# Substitutions in a 65-residue minibinder

The target is an endonuclease/exonuclease/phosphatase domain-containing protein from Lophotrochozoa, possibly just one domain of it.

Target sequence: MTFDGQNRKEATQLRLLNSKSATKIGTWNVRSIYIPGKAQTIANEMKAYEIGILGIAEARRNDAGQSKLTSGEMIIYSGHMEDNAQHSEGVAIMLSKEAQTTLIGWEPISARIIMAKFKTTNKRISLNIIQCYAPTNGAEDNIKEEFYQLLEETTRKCSSKDITILMGDLNAKVGSDNTGYEQVMEDMG

Starting binder: MLTEEEAKKAIEELLKLMDELEIELFAPPTEDGESEYIIIYNKDKFKAIVEYKNGKMKFRVEPLN

Structure prediction before any mutation:
């Protein structure tokens, strides 16, 4: 049972820890928001699932900036800034109307990293979202080194009192991901 | 590093914090269901590695290096 039965119960239990109106945060590898109609398709899915903050890896939009869809969703994006006419890499974050009201600020870090900061229900704790598109293991060493150095610098700028979420296309699996922790969470349901 | 009991408490702290802040993770199913997150919390004491795959969300916690 992959999605219909068991996972619905487990997702419901996690949401029951959130008493109501939680901001849903997710990441989606879309392979270009530059294709006509794709951004609106993504926005429609955000609305259907009530997603507040959606990270987009491989957005393939050059330059950095923000724009607003006619339906009200906002896109902030960070891509290649100068010499690459091809639409490659690029990261973005799409925000619901509601999530926009909590946005404190955002930064285009590189074509592979964008950061945004949001208010939470606790005025002393901000939410930092870092959407990433990591280089492949086959990329040149200097490209990988630059990426991980920028990511570390970006993460280090986040206040230690905050909650910081790195998401997107990450290399988080370098270590083991099958420990006893997995059983504890699933067996609680 | 962490004992099983310490790791379980660190995960419970994360879930309570996310509940207090009114945030939750969600992976749209239309992407064939894989998402990865690293969550740094508790004054940079822990990082949680979170993987959504096959309709399940798995948590692993380490001390922050």
């Amino acid at each position: 049972m992959t999605f219909d039965g068991q996972n619905r119960k487990e997702a419901t239990q996690l949401r029951l820890l959130n008493s109501k109106s939680a901001t849903k945060i997710g990441t989606w590898n879309v392979r270009s928001i530059y294709i006509p109609g794709k951004a609106q398709t993504i926005a429609n899915e955000m609305k259907a699932y009530e997603i507040g903050i959606l990270g987009i890896a491989e957005a393939r939009r050059n330059d950095a900036g923000q724009s607003k869809l006619t339906s009200g969703e906002m896109i902030i994006y960070s891509g290649h800034m100068e010499d690459n006419a091809q639409h490659s890499e690029g990261v973005a974050i799409m925000l619901s109307k509601e999530a926009q009201t909590t946005l404190i600020g955002w930064e285009p870090i590189s074509a592979r990293i964008i950061m945004a900061k949001f208010k939470t229900t606790n005025k002393r704790i901000s939410l930092n979202i870092i959407q990433c598109y990591a280089p492949t293991n086959g990329a040149e060493d200097n490209i990988k080194e630059e990426f991980y150095q920028l990511l570390e610098e970006t993460t280090r700028k986040c206040s230690s009192k905050d909650i910081t979420i790195l998401m997107g296309d990450l290399n988080a699996k370098v270590g083991s991901d099958n420990t006893g922790y997995e059983q504890v969470m699933e067996d609680m349901g | 590093m962490l004992t099983e009991e310490e790791a379980k408490k660190a995960i419970e702290e994360l879930l309570k914090l996310m509940d207090e802040l009114e945030i939750e993770l969600f992976a749209p199913p239309t992407e064939d269901g894989e998402s990865e997150y690293i969550i740094i919390y508790n004054k940079d004491k822990f990082k949680a590695i979170v993987e959504y795959k096959n309709g399940k969300m798995k948590f692993r916690v380490e001390p922050l290096n």

All structures and binding effects here are computed predictions, not measurements.

## Trial 1

Problem: Is the binder with E4D and Y37R predicted to hold the target as well as the starting design?

Solution: No, it is predicted to hold less well. Y37, on the binder's second strand, lies against target T27, I165 and M167, whereas arginine meets target L170 in a shifted pose. Position 4 makes no lasting contact either way, so the likelier cause is trading an aromatic ring for a charge beside a largely nonpolar patch.

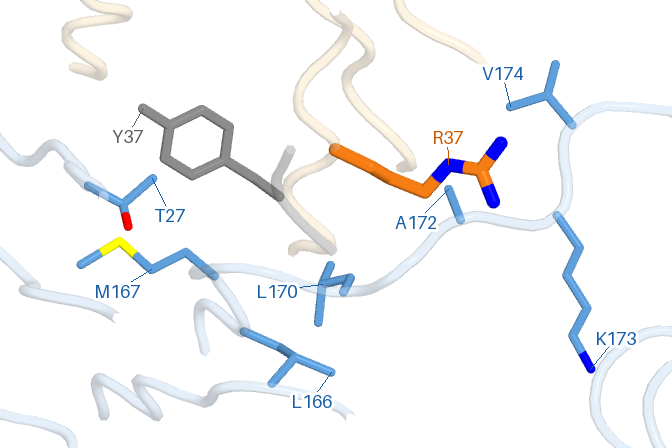
Y37R near target T27, M167 and L170, with the old side chain gray, the new one orange and target residues blue. Dashes in these pictures mark polar contacts in a single prediction; a bond that most other predictions lack is treated as absent in the text.

## Trial 2

Problem: Gain, loss or no change from E22Y, E31M, I39E and V61K?

Solution: A large predicted loss. Binder Y22, M31 and K61 pick up contacts with target K20, W28 and Y181, respectively. However, position 39 on the second strand leaves target I163 and I165 for L166 and L170. A carboxylate among such hydrophobic neighbors is plausibly costly, though its effect is not isolated.

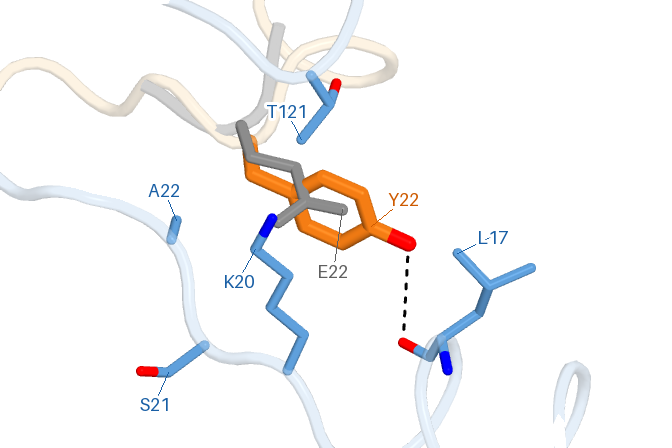
E22Y beside target K20, A22 and T121.

## Trial 3

Problem: Will the target be bound less tightly after I11H, I23F, E34P and V61N?

Solution: Yes, much less tightly, by prediction. I23, on the binder's first strand, nestles against target I25, L127 and I163. Phenylalanine keeps the first two but exchanges I163 for target T23. The ring may be too bulky, or proline may distort the second strand despite touching target N171. Binder positions 11 and 61 lose only glancing contacts.

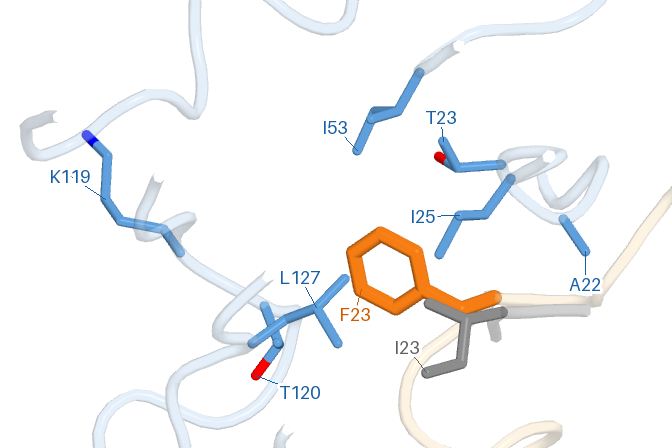
I23F among target T23, I25 and L127.

## Trial 4

Problem: Would E22R with Y37Q hurt the binder's grip?

Solution: Yes, it is expected to weaken binding. Binder loop residue 22 keeps its backbone hydrogen bond to target T23 and adds contact with target K20. Binder Q37 abandons target T27, I165 and M167 for V174. As in trial 1, removing tyrosine accompanies a loss, suggesting that its broad ring suits this patch.

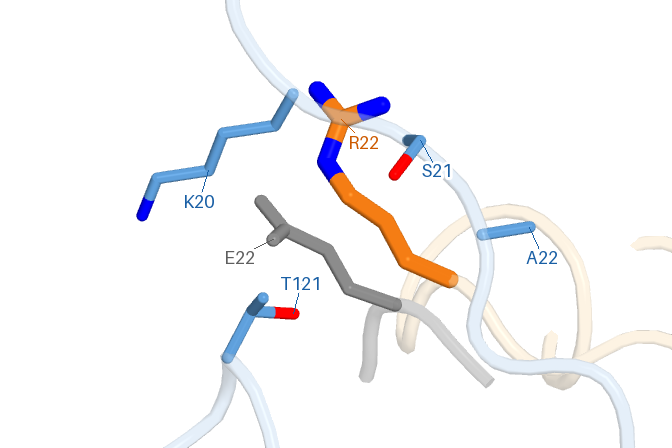
E22R near target K20, S21 and T121.

## Trial 5

Problem: Does the modelled binder hold on as well after L14R, D19E, L25A and K56A?

Solution: No, its predicted hold is far weaker. K56A removes the fourth strand's salt bridge to target E186, and L25A shortens a first-strand side chain that grazes target I25 and I165. In the helix, R14 gains a hydrogen bond to the backbone of target D162, while position 19 loses its faint contacts. Lost charge pairing and thinner hydrophobic cover may both contribute.

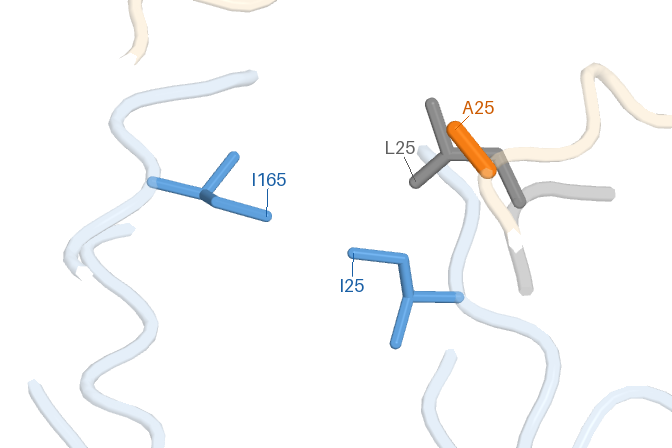
L25A facing target I25 and I165.

## Trial 6

Problem: Gain, loss or no change from E24Y, L25M, F59D and R60F?

Solution: A large loss in computed binding. Binder Y24 preserves the backbone bonds to target T23 and I25, and binder M25 settles against target I165. On the fourth strand, positions 59 and 60 let go of target M185 and Y181. Replacing hydrophobic phenylalanine with aspartate may loosen that strand, but the four effects cannot be separated.

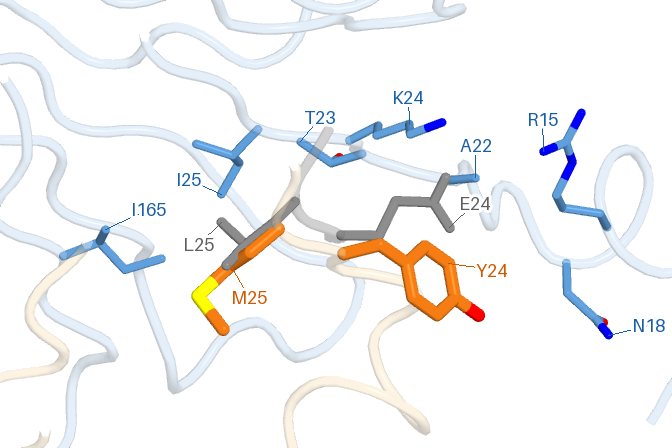
E24Y and L25M with target A22, T23, I25 and I165.

## Trial 7

Problem: Will the target be bound less tightly after E22D and P28A?

Solution: Yes, the prediction is much weaker binding. Binder D22 keeps the backbone bond to target T23, but its shorter side chain leaves target T121 and bonds to the backbone of target A22. Binder P28 only brushes target T27 and W28, and alanine loses even that. Proline may stiffen its loop usefully, but the contacts do not explain so large a drop.

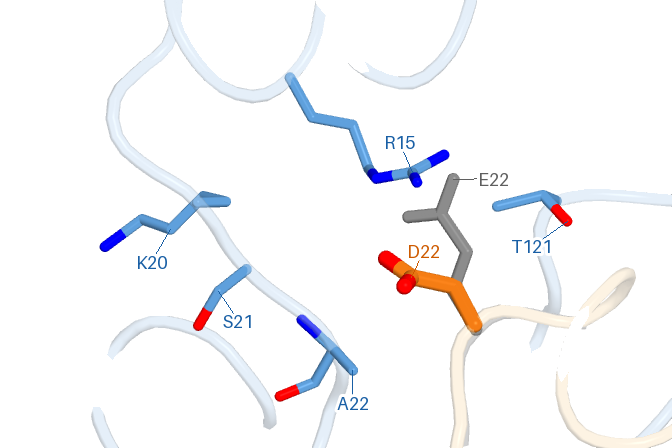
E22D beside target S21, A22 and T121.

## Trial 8

Problem: Would A7Q, F26V, E36L and I38V hurt the binder's grip?

Solution: No, predicted binding holds roughly steady, and the starting design remains the current lead. Valine at binder loop position 26 retains the backbone bond to target I25 but no longer reaches target Y49 and I51. Binder Q7 loses target Y181, while positions 36 and 38 move to target T27 and M167. Closer packing of binder L25 against target I25 and I165 may offset the losses.

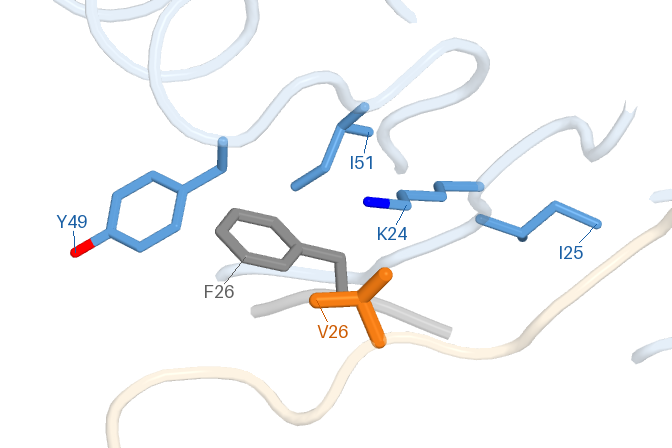
F26V with target K24, I25, Y49 and I51.

## Trial 9

Problem: Is the variant with L2Y, K8E, E20Q and T30S expected to hold on as well as before?

Solution: No, its modelled hold is weaker. Helix position 20 keeps its backbone bond to target T121 but loses a hydrogen bond to target N122. That bond also disappears in trial 8 without a net penalty, so it is a doubtful explanation. The shifted pose, which draws binder I23 and I39 off target I163, may matter more.

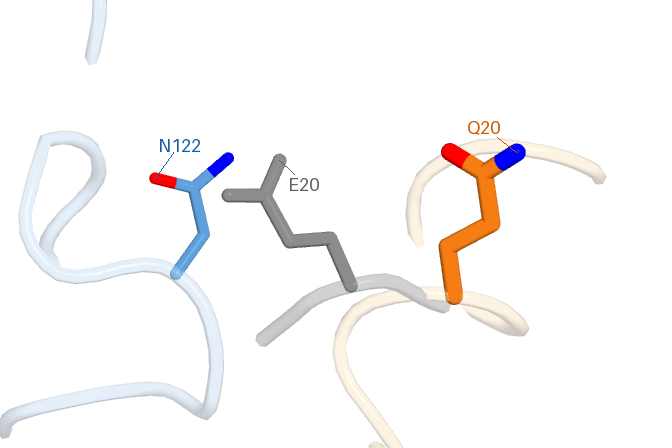
E20Q next to target N122.

## Trial 10

Problem: Gain, loss or no change from K43L, N54T, K56H and R60H?

Solution: A predicted loss. Histidine is shorter than lysine and mostly neutral, and binder H56 touches target V184 instead of pairing with target E186. Binder position 60 moves from target Y181 to N178, and loop position 43 loses its backbone bond to target S160. Binder Y37 also slips off target T27 and M167, so the cost may be partly indirect.

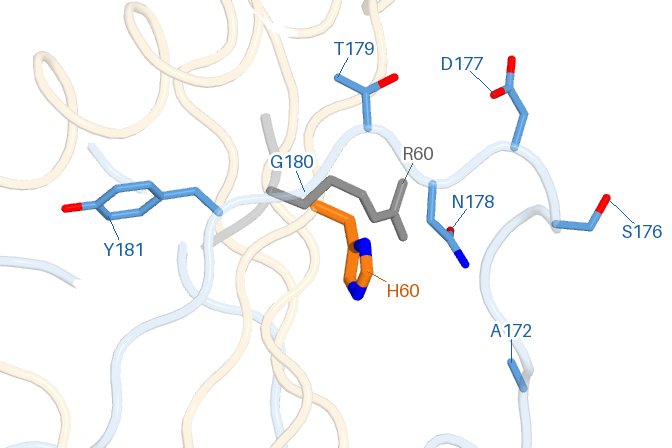
R60H near target N178 and Y181.

## Trial 11

Problem: Will the target be bound less tightly after I38V and I39L?

Solution: Yes, less tightly in the prediction. Binder V38 keeps the backbone bond to target L166, but L39 merely skims target T164 and I165, where isoleucine fits against target I163 and I165. Because I38V also appears in the neutral trial 8, I39L is the stronger suspect. Isoleucine branches nearer the backbone than leucine, which may suit this strand better.

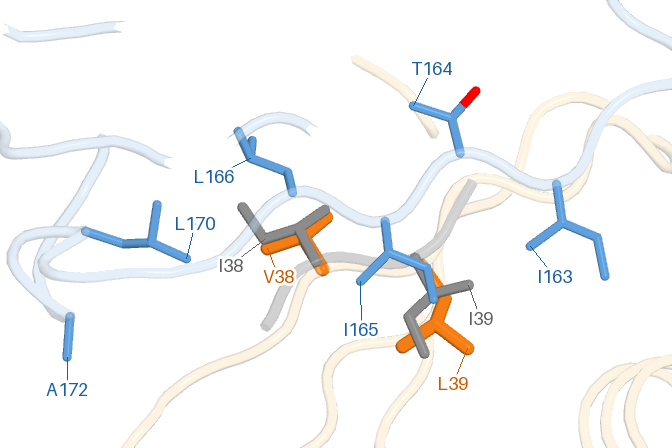
I38V and I39L along target I163, T164, I165 and L166.

## Trial 12

Problem: Would I40L, M57Q, K58Y and F59L hurt the binder's grip?

Solution: No, they are predicted to improve it, and this variant becomes the current lead. On the second strand, L40 keeps the backbone bond to target T164 and adds packing against target T164 and L166. Binder Y37 gains a hydrogen bond to the backbone of target T27. Positions 58 and 59 give up a salt bridge to target E182 and contact with target M185, while Q57 has no stable partner. A snugger second strand plausibly outweighs those losses, though no substitution is tested alone.

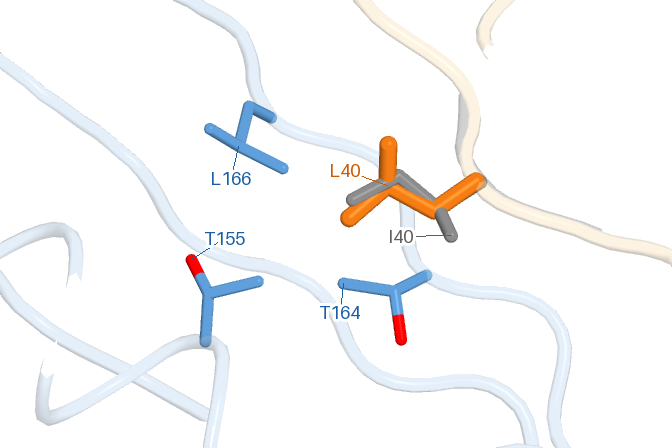
I40L with target T155, T164 and L166.

## Trial 13

Problem: With L17Q and E22G added, is the current lead predicted to hold on as well as before?

Solution: Yes, and even better by prediction, so both substitutions carry forward. In the helix, Q17 touches target I125 as well as I163. Binder G22 retains the backbone bond to target T23 while shedding contacts with target S21 and T121. The pose shifts, and binder E24 now rests against target L17 and bonds to the backbone of target S19. Glycine may allow a loop shape that tyrosine, arginine and aspartate disfavor, but its contribution cannot be separated from that of L17Q.

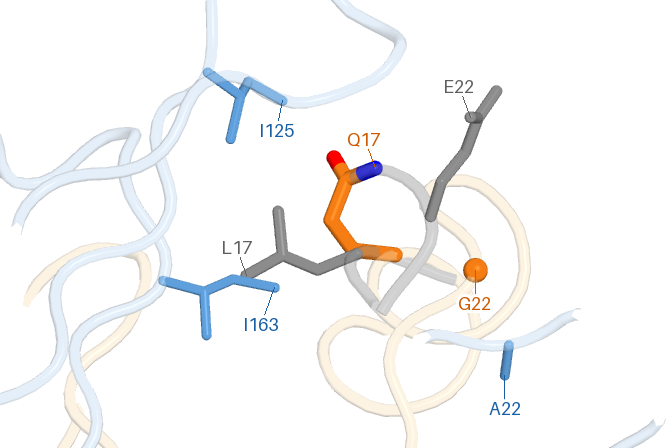
E22G and L17Q near target A22, I125 and I163, with the old binder laid onto the new pose.

## Trial 14

Problem: Gain, loss or no change from I11A and K43G?

Solution: Essentially no predicted change, so the current lead stays. Helix residue I11 only grazes target A11, and alanine makes no lasting contact. Glycine at binder loop position 43 reduces the contact with target S160 to a light touch. Both original side chains appear to contribute little.

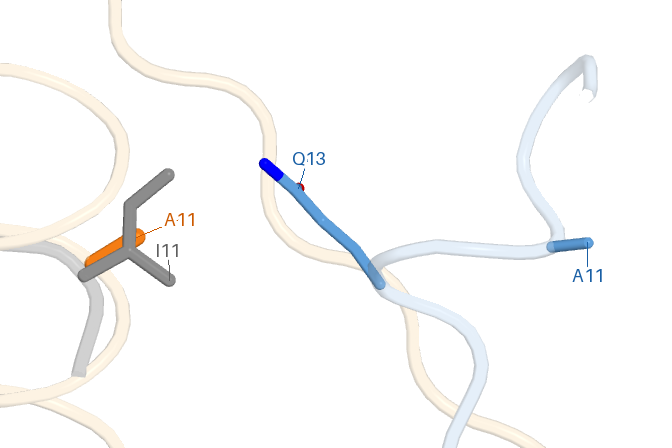
I11A near target A11 and Q13.

## Trial 15

Problem: Will the target be bound less tightly after I11A, L15I, E24Q and P29G?

Solution: No, predicted binding is about equally tight, and these substitutions are not kept. Binder Q24 preserves hydrogen bonds to the backbone of target S19, T23 and I25, suggesting that a negative charge is unnecessary here. Binder G29 loses target Y49. New contacts with target T12, from binder I15 and the backbone of binder V61, may compensate.

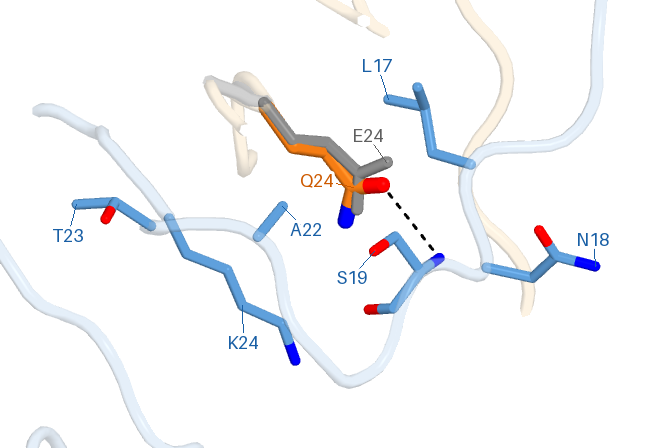
E24Q among target L17, S19 and T23.

## What the target wants

The best design overall comes from trial 13 and carries L17Q, E22G, I40L, M57Q, K58Y and F59L. Its interface is predicted with confidence.

Final binder: MLTEEEAKKAIEELLKQMDELGIELFAPPTEDGESEYIILYNKDKFKAIVEYKNGKQYLRVEPLN

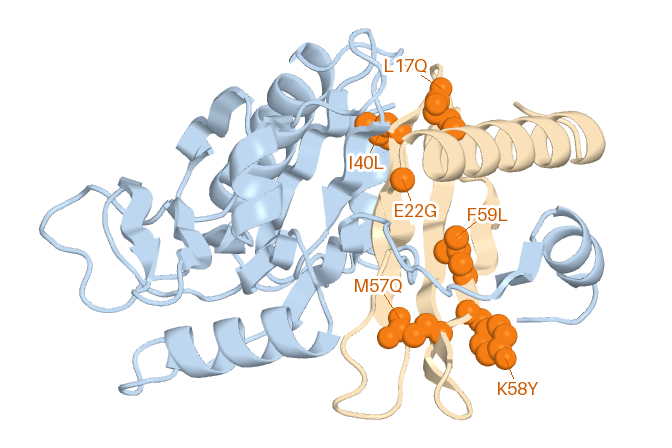
The final complex, with the target pale blue, the binder pale orange and side chains that differ from the start as orange spheres.

The predictions favor a binder that pairs its backbone with the target's strands. Binder positions 22, 24 and 26 bond to target T23 and I25, and positions 38 and 40 to target L166 and T164. In the final pose, binder Q57 and L59 also bond to target L17 and R15, with binder Y58 lying against target L14 and L16.

Around those bonds, the predictions favor well-fitted, largely hydrophobic side chains: isoleucine at 23 against target I25 and L127, tyrosine at 37 over target T27, I165 and M167, and leucine at 40 against target T164 and L166. Glycine at 22 and glutamine at 17 are favored as a pair, while positions 11 and 43 tolerate small residues.

The predictions discourage arginine or glutamine at 37, glutamate or even leucine at 39, phenylalanine at 23, and tyrosine, arginine or aspartate at 22. Each appears only alongside other substitutions, so these cautions remain inferences.